The target is S-adenosylmethionine tRNA ribosyltransferase from the Bacteroidota/Chlorobiota group.

Target sequence, possibly a single domain: MDISSTILSTAAKRGPDKSTCPSEIARMLFPNDWRKHMKAVLDTAIELHRQGKVVITQKGIPVDVDHIKGPVRIKIRE

Starting nanobody: QVQLVESGGGLVQAGGSLRLSCAASGYTLSNKDVGWFRQAPGKEREGVAAMLWPGDLTLYADSVKGRFTISRDKGKNTVYLQMDSLKPEDTATYYCAAWKPGQLSPRYAQWGQGTQVTVSS

Computed backbone of the complex, before any changes:
């Protein structure tokens, strides 16, 4: 299962009231070296966000994905 | 010509309420993500509330959850922010924004000019 499919399936399982995060996805796919894959996971989440498939949030609110600073959450859009 | 125009700001005592409106012209809001952002002097602009299309999923900043409510009126092409239990720290210029799903960025969002909210202690 690739990064994109894993993000989508995990966010969908959580539903619109809950979220996942890039580190959870990275740990699922790359348990031994997940930190090395954080950028790839985040970049994939940003692409899904731009496609309207997920929303990336900080402090509960959609974030400007061009200027992300700090940790984010990923939610399904429905 | 696309315009978003905020209204309803003003001076209010702590504990009070205000209802902000955002009317759009030249741009249909009912199929967009919409949101309210605010900026106090010397601070970065921060998100306050959003309503995502489709399904009208509402999202709120932790600092306003339970006190603020975002809504939209499909027939009036207008988005609202009901602000209850206002605090001095809510003092800011409030901006309405709209964007296609997945396109939130200053480059791609439509922004209003802002309305001032001042909450006195």
């Amino acid at each position: 299962m690739d990064i994109s499919s894993t993000i989508l399936s995990t966010a969908a399982k959580r539903g619109p009231d809950k979220s996942t995060c890039p580190s959870e996805i990275a740990r699922m796919l790359f348990p031994n070296d997940w930190r090395k894959h954080m950028k790839a996971v985040l970049d994939t989440a940003i692409e899904l966000h731009r496609q309207g498939k997920v929303v990336i949030t900080q402090k509960g609110i959609p974030v400007d994905v061009d200027h992300i600073k700090g940790p984010v959450r990923i939610k399904i859009r429905e | 010509q696309v315009q978003l125009v905020e209204s309803g700001g003003g001076l209010v005592q702590a504990g009070g309420s205000l209802r902000l409106s955002c009317a759009a012209s030249g741009y249909t809001l009912s199929n967009k993500d919409v949101g309210w952002f605010r900026q106090a002097p010397g601070k970065e602009r921060e998100g306050v509330a959003a309503m995502l299309w489709p399904g009208d999923l509402t999202l709120y900043a932790d600092s306003v959850k339970g006190r603020f409510t975002i809504s939209r009126d499909k027939g009036k092409n207008t988005v609202y922010l009901q602000m209850d239990s206002l605090k001095p720290e809510d003092t800011a210029t409030y901006y309405c924004a709209a964007w296609k799903p997945g396109q939130l960025s200053p480059r791609y969002a439509q922004w209003g000019q802002g309305t001032q909210v001042t909450v006195s202690s």

Every structure here is computed, so each effect on binding is a prediction rather than a measurement.

## Position 105

Binding-wise, the mutant taking the binder's serine 105 to asparagine is predicted to be impaired. In the CDR3 loop, Ser105 only grazes the target's Asp64 and Asp66, whereas asparagine hydrogen-bonds to both. These added contacts don't explain the loss. The starting design remains the baseline.

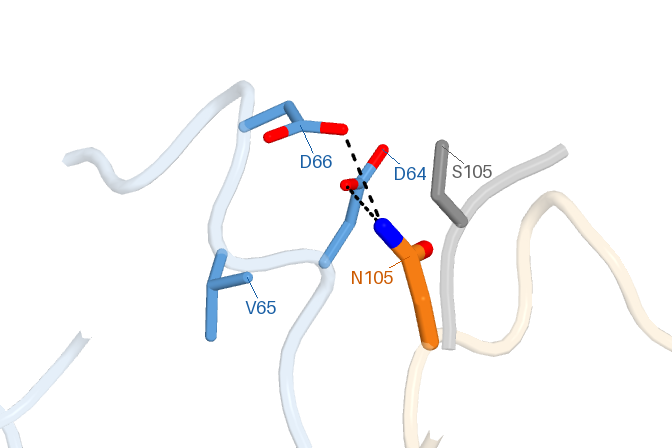
Serine 105 (gray) to asparagine (orange), with the target's Asp64, Val65 and Asp66 in blue. In every panel, a dashed line is a polar contact in that particular model; the text follows the consensus of the predictions, so the two can differ.

## Positions 33 and 104

Aspartate 33 to tryptophan plus leucine 104 to alanine: a probable large impairment. Asp33 in CDR1 forms a salt bridge with the target's Arg77, and Leu104 in CDR3 rests on the target's Pro62 and Val63. The mutant has no reliable bound structure. Losing the charge, the hydrophobic bulk or both could be responsible.

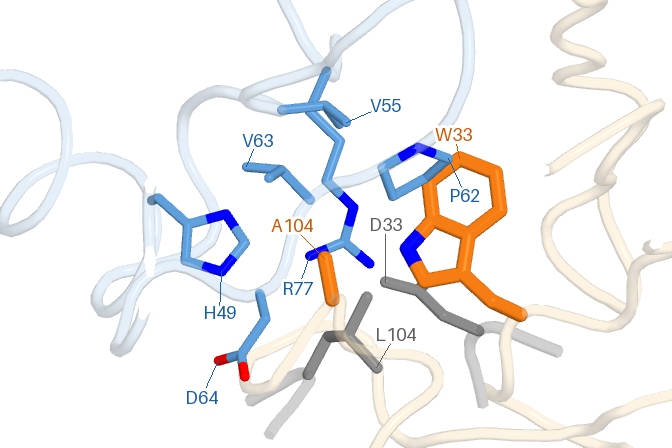
Aspartate 33 to tryptophan and leucine 104 to alanine, with target Pro62, Val63 and Arg77.

## Positions 33 and 104 again

Were the binder to change aspartate 33 to glutamate and leucine 104 to isoleucine, the expected result would be weaker binding. Glutamate keeps the bridge to target Arg77, while isoleucine keeps target Pro62 but trades Val63 for His49. Charge and hydrophobicity are conserved, which suggests that shape matters at one or both positions.

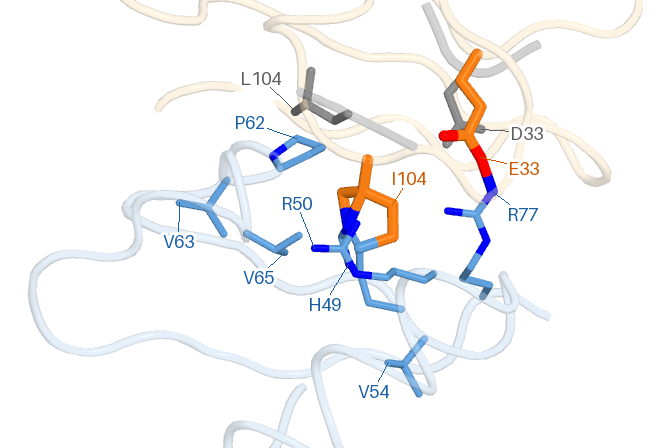
Aspartate 33 to glutamate and leucine 104 to isoleucine, with target His49, Pro62, Val63 and Arg77.

## Positions 54 and 102

Compared with the baseline, proline 54 to lysine with glycine 102 to isoleucine is predicted to reduce affinity. Pro54 in CDR2 only brushes target Arg77, while lysine forms a salt bridge with target Glu78. Position 102 in CDR3 makes little contact either way. The binder's Trp53 loses its backbone hydrogen bond to Arg77, which may outweigh the new bridge.

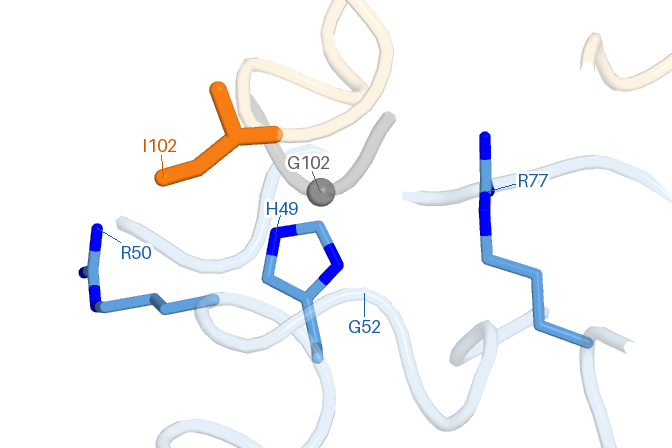
Glycine 102 to isoleucine, with target His49, Arg50, Gly52 and Arg77.

## Positions 50 and 59

Changing alanine 50 to valine and leucine 59 to threonine seems to hurt modeled binding badly. Both original CDR2 residues lie against target Pro62, and Leu59 also meets target Lys75. The mutant cannot be placed with confidence. Valine may crowd the proline, or the shorter, polar threonine may leave it uncovered.

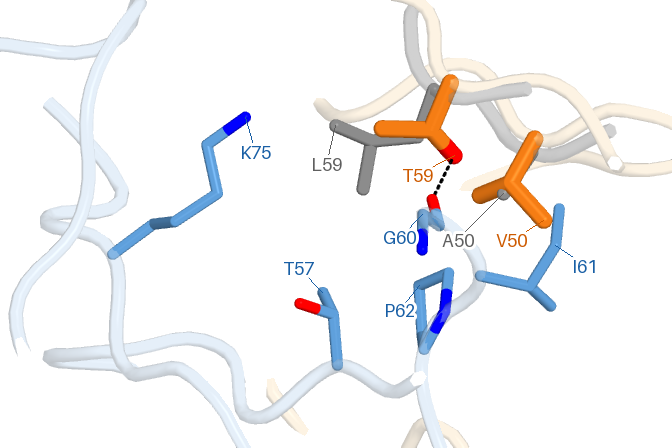
Alanine 50 to valine and leucine 59 to threonine, with target Pro62 and Lys75.

## Position 101

The proline 101 to lysine mutant has improved predicted binding. Pro101 in CDR3 hardly reaches the target's Arg50 and Arg77. The longer, positive lysine packs against target Gly52 and Glu78 and forms a salt bridge with the latter, while the binder's Leu52 gains contact with Arg77. Reach, charge or both may help, and this becomes the baseline.

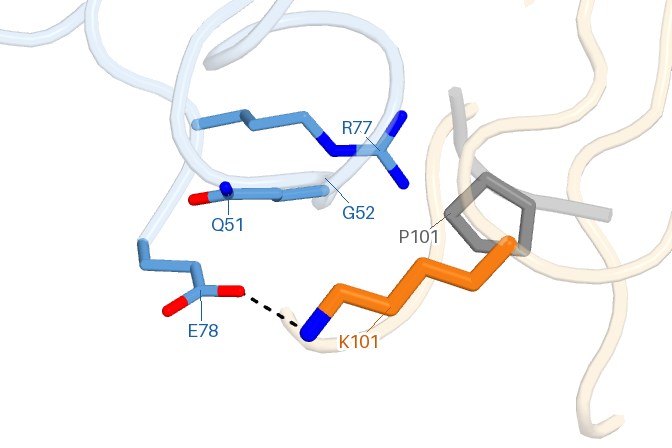
Proline 101 to lysine, with target Gly52, Arg77 and Glu78.

## Position 53

Tryptophan 53 to serine: probably a wash. This CDR2 residue bonds to target Arg77 through its backbone, which serine does too. The bridge from binder Lys101 to target Glu78 disappears at no evident cost, so it may be dispensable. The baseline keeps tryptophan.

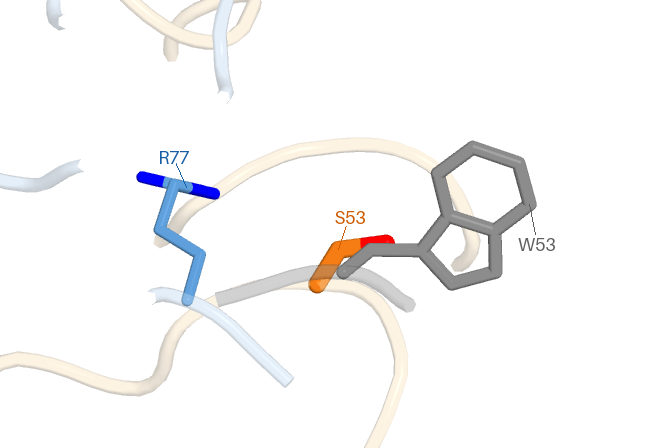
Tryptophan 53 to serine, with target Arg77.

## Position 105 again

Were the Lys101 baseline to take on serine 105 to asparagine, predicted binding would fall. Glancing contacts with the target's Asp64 and Asp66 give way to a hydrogen bond with Asp66. Again an added bond accompanies a worse result, for no visible reason.

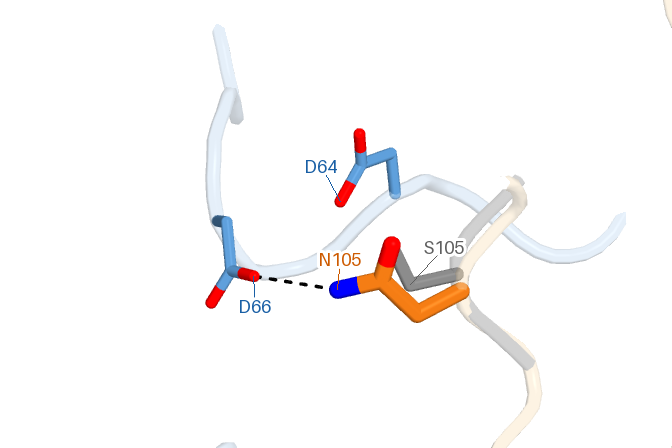
Serine 105 to asparagine, with target Asp64 and Asp66.

## Asparagine at 52

Leucine 52 to asparagine is predicted to reduce affinity sharply relative to the baseline. Leu52 in CDR2 nestles against the target's Val55 and Arg77, and the mutant yields no trustworthy complex. A polar amide is probably a poor partner for valine's methyl groups.

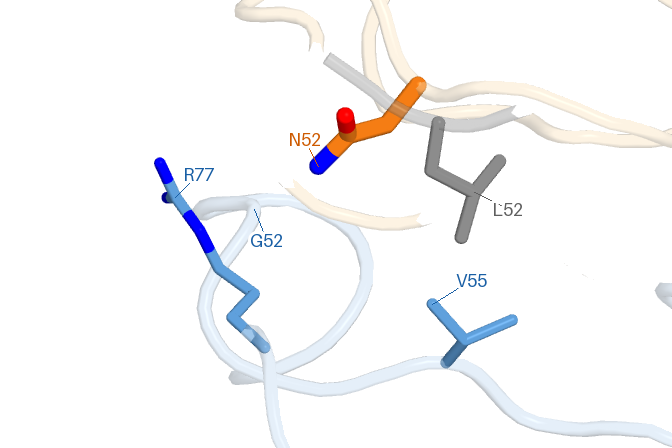
Leucine 52 to asparagine, with target Gly52, Val55 and Arg77.

## Tyrosine at 52

The leucine 52 to tyrosine substitution seems to do severe harm to computed binding. Where leucine fits against target Val55 and Arg77, tyrosine gives no convincing arrangement. Its ring offers plenty of nonpolar surface but may be too large.

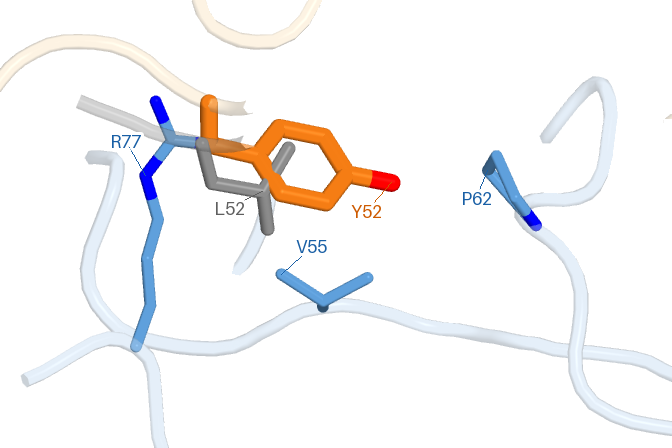
Leucine 52 to tyrosine, with target Val55, Pro62 and Arg77.

## Proline at 52

Binding-wise, the leucine 52 to proline mutant is predicted to be greatly impaired. Proline still meets target Val55 but misses Arg77, and the binder's Leu59 and Lys101 also lose contacts. Together, the substitutions at 52 suggest a need for leucine's particular size and shape as well as its hydrophobicity.

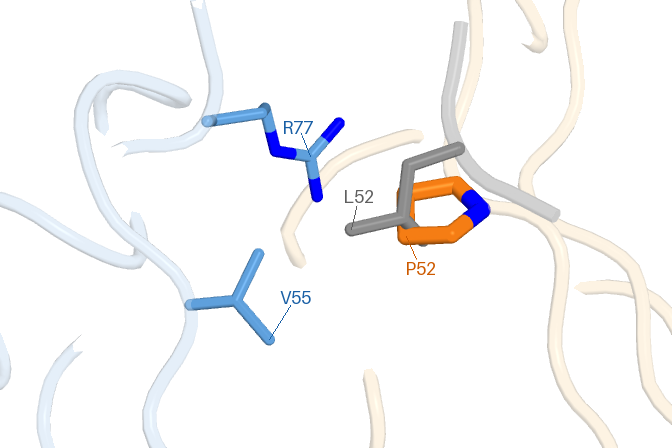
Leucine 52 to proline, with target Val55 and Arg77.

## Position 102

Glycine 102 to aspartate: a probable major impairment. Glycine skims the target's His49, Arg50, Gly52 and Arg77, while aspartate skims only Arg50, forming no salt bridge. Other CDR3 residues gain contacts, but binder Asp62 loses its backbone hydrogen bond and packing with target Lys59. Making room for a side chain may unsettle the wider interface.

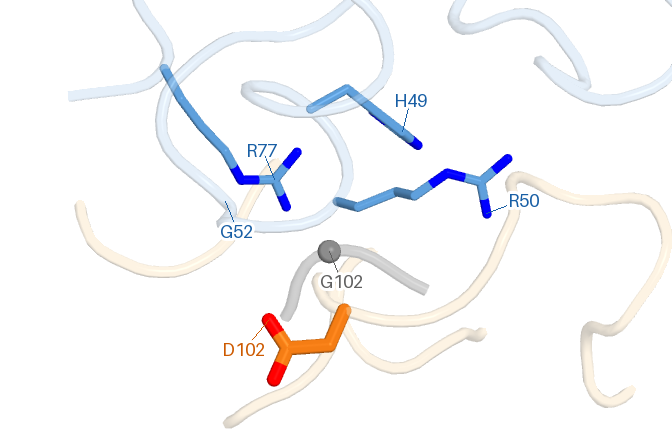
Glycine 102 to aspartate, with target His49, Arg50, Gly52 and Arg77.

## Positions 57 and 109

Were the binder to adopt leucine 57 to methionine and alanine 109 to tyrosine, the expected result would be better binding. In CDR2, methionine lies against target Pro16 as leucine does, and position 109 in CDR3 has no lasting target contact before or after.

Elsewhere, binder Leu104 gains packing with target Arg50 and a backbone-to-backbone hydrogen bond with Val65. Binder Lys101 gives up its bridge to target Glu78 and leans on Arg77. The benefit may come from CDR3 settling differently, though neither substitution can be credited alone. Both join the baseline.

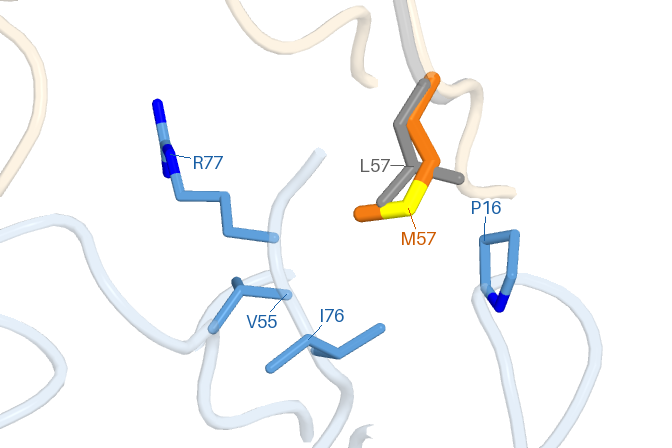
Leucine 57 to methionine, with target Pro16, Val55, Ile76 and Arg77.

## Position 106

Proline 106 to arginine, compared with the baseline, is predicted to enhance affinity. This CDR3 position keeps its packing against target Asp64, and now hydrogen-bonds to that residue through its own backbone, plausibly because arginine has the backbone NH that proline lacks. The new side chain also bonds to the backbone of target Pro62. Nearby, binder Gln103 gains a backbone hydrogen bond to target His49, and binder Leu104 reaches target Ile46. Arg106 is carried forward.

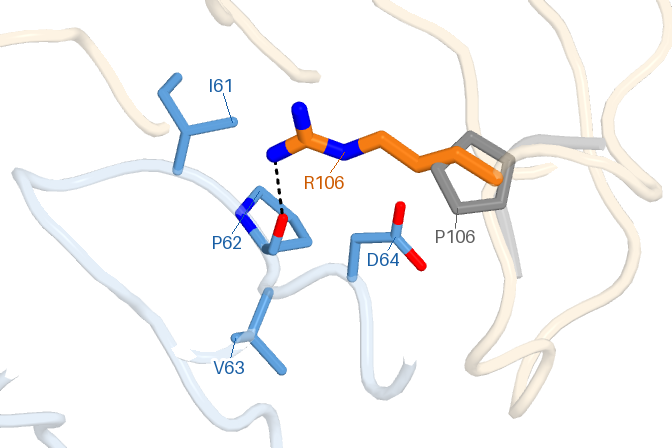
Proline 106 to arginine, with target Ile61, Pro62, Val63 and Asp64.

## Position 54

The proline 54 to tyrosine change seems to hurt predicted binding greatly. Proline scarcely meets target Glu78, and tyrosine scarcely meets Arg77. Yet the binder loses the backbone hydrogen bonds from Trp53 and Gln103, along with a salt bridge from its Glu44 to target Lys69. Both mutants replacing Pro54 lose the Trp53 bond, so this proline may hold CDR2 in shape.

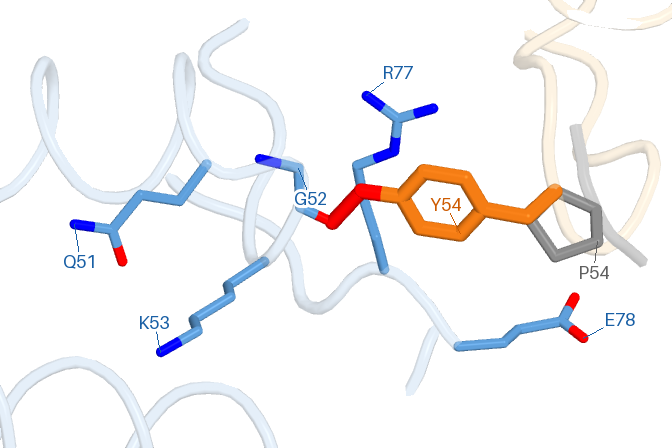
Proline 54 to tyrosine, with target Arg77 and Glu78.

## Positions 104 and 105

With leucine 104 to aspartate and serine 105 to asparagine, modeled binding is severely impaired. In the baseline, Leu104 sits among the target's Ile46, His49, Arg50 and Val65, and Ser105 hydrogen-bonds to target Asp66. Neither replacement holds a contact. The binder shifts, and despite new contacts from its Arg106 and Arg107, it loses packing at Leu52 and Leu59. A charge probably suits leucine's niche poorly, but Asn105 is unfavorable alone in earlier baselines and may share the blame.

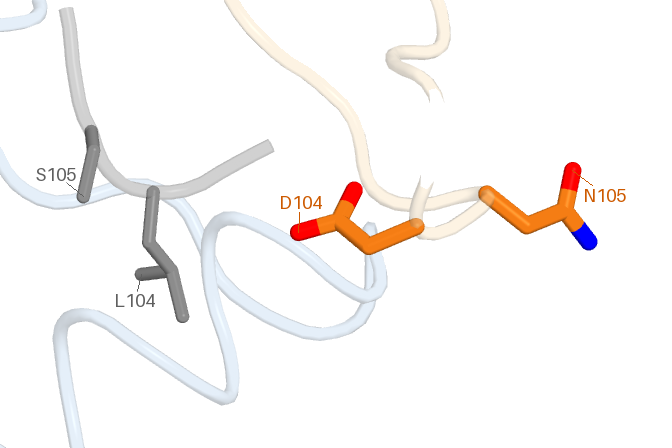
Leucine 104 to aspartate and serine 105 to asparagine, with the previous binder overlaid on the new pose.

## What the predictions favor

The best design combines leucine 57 to methionine, proline 101 to lysine, proline 106 to arginine and alanine 109 to tyrosine. It has a confidently modeled interface and is predicted to bind far better than the start.

Final sequence: QVQLVESGGGLVQAGGSLRLSCAASGYTLSNKDVGWFRQAPGKEREGVAAMLWPGDMTLYADSVKGRFTISRDKGKNTVYLQMDSLKPEDTATYYCAAWKKGQLSRRYYQWGQGTQVTVSS

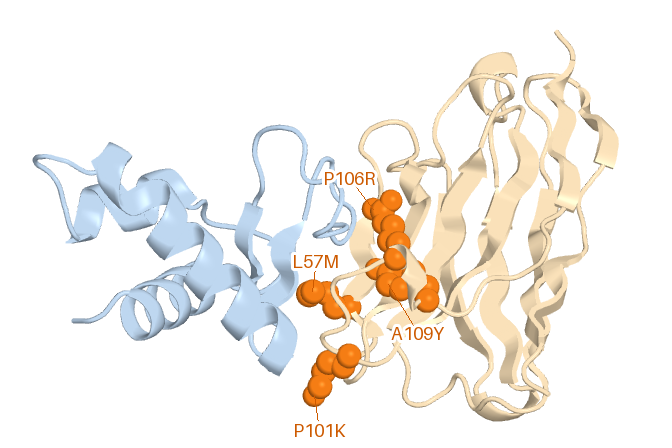
The final complex, with the target pale blue, the binder pale orange and the substituted side chains as orange spheres.

The predictions favor closely fitted nonpolar side chains on the binder: Leu52 against target Val55 and Arg77, Ala50 and Leu59 around target Pro62, and Leu104 between the target's helix and Val65. Only Leu52 is tested alone, and it tolerates none of asparagine, tyrosine or proline.

Around that core, target Arg77 is met by the binder's acidic Asp33 and the backbone at 53, where tryptophan and serine serve about equally. Long, basic side chains are favored over proline at binder positions 101 and 106, and Met57 and Tyr109 are favored as a pair.

The models argue against replacing the binder's Pro54 or Gly102, however little they touch the target, and against asparagine at 105. An extra hydrogen bond or salt bridge is not enough to predict tighter binding here.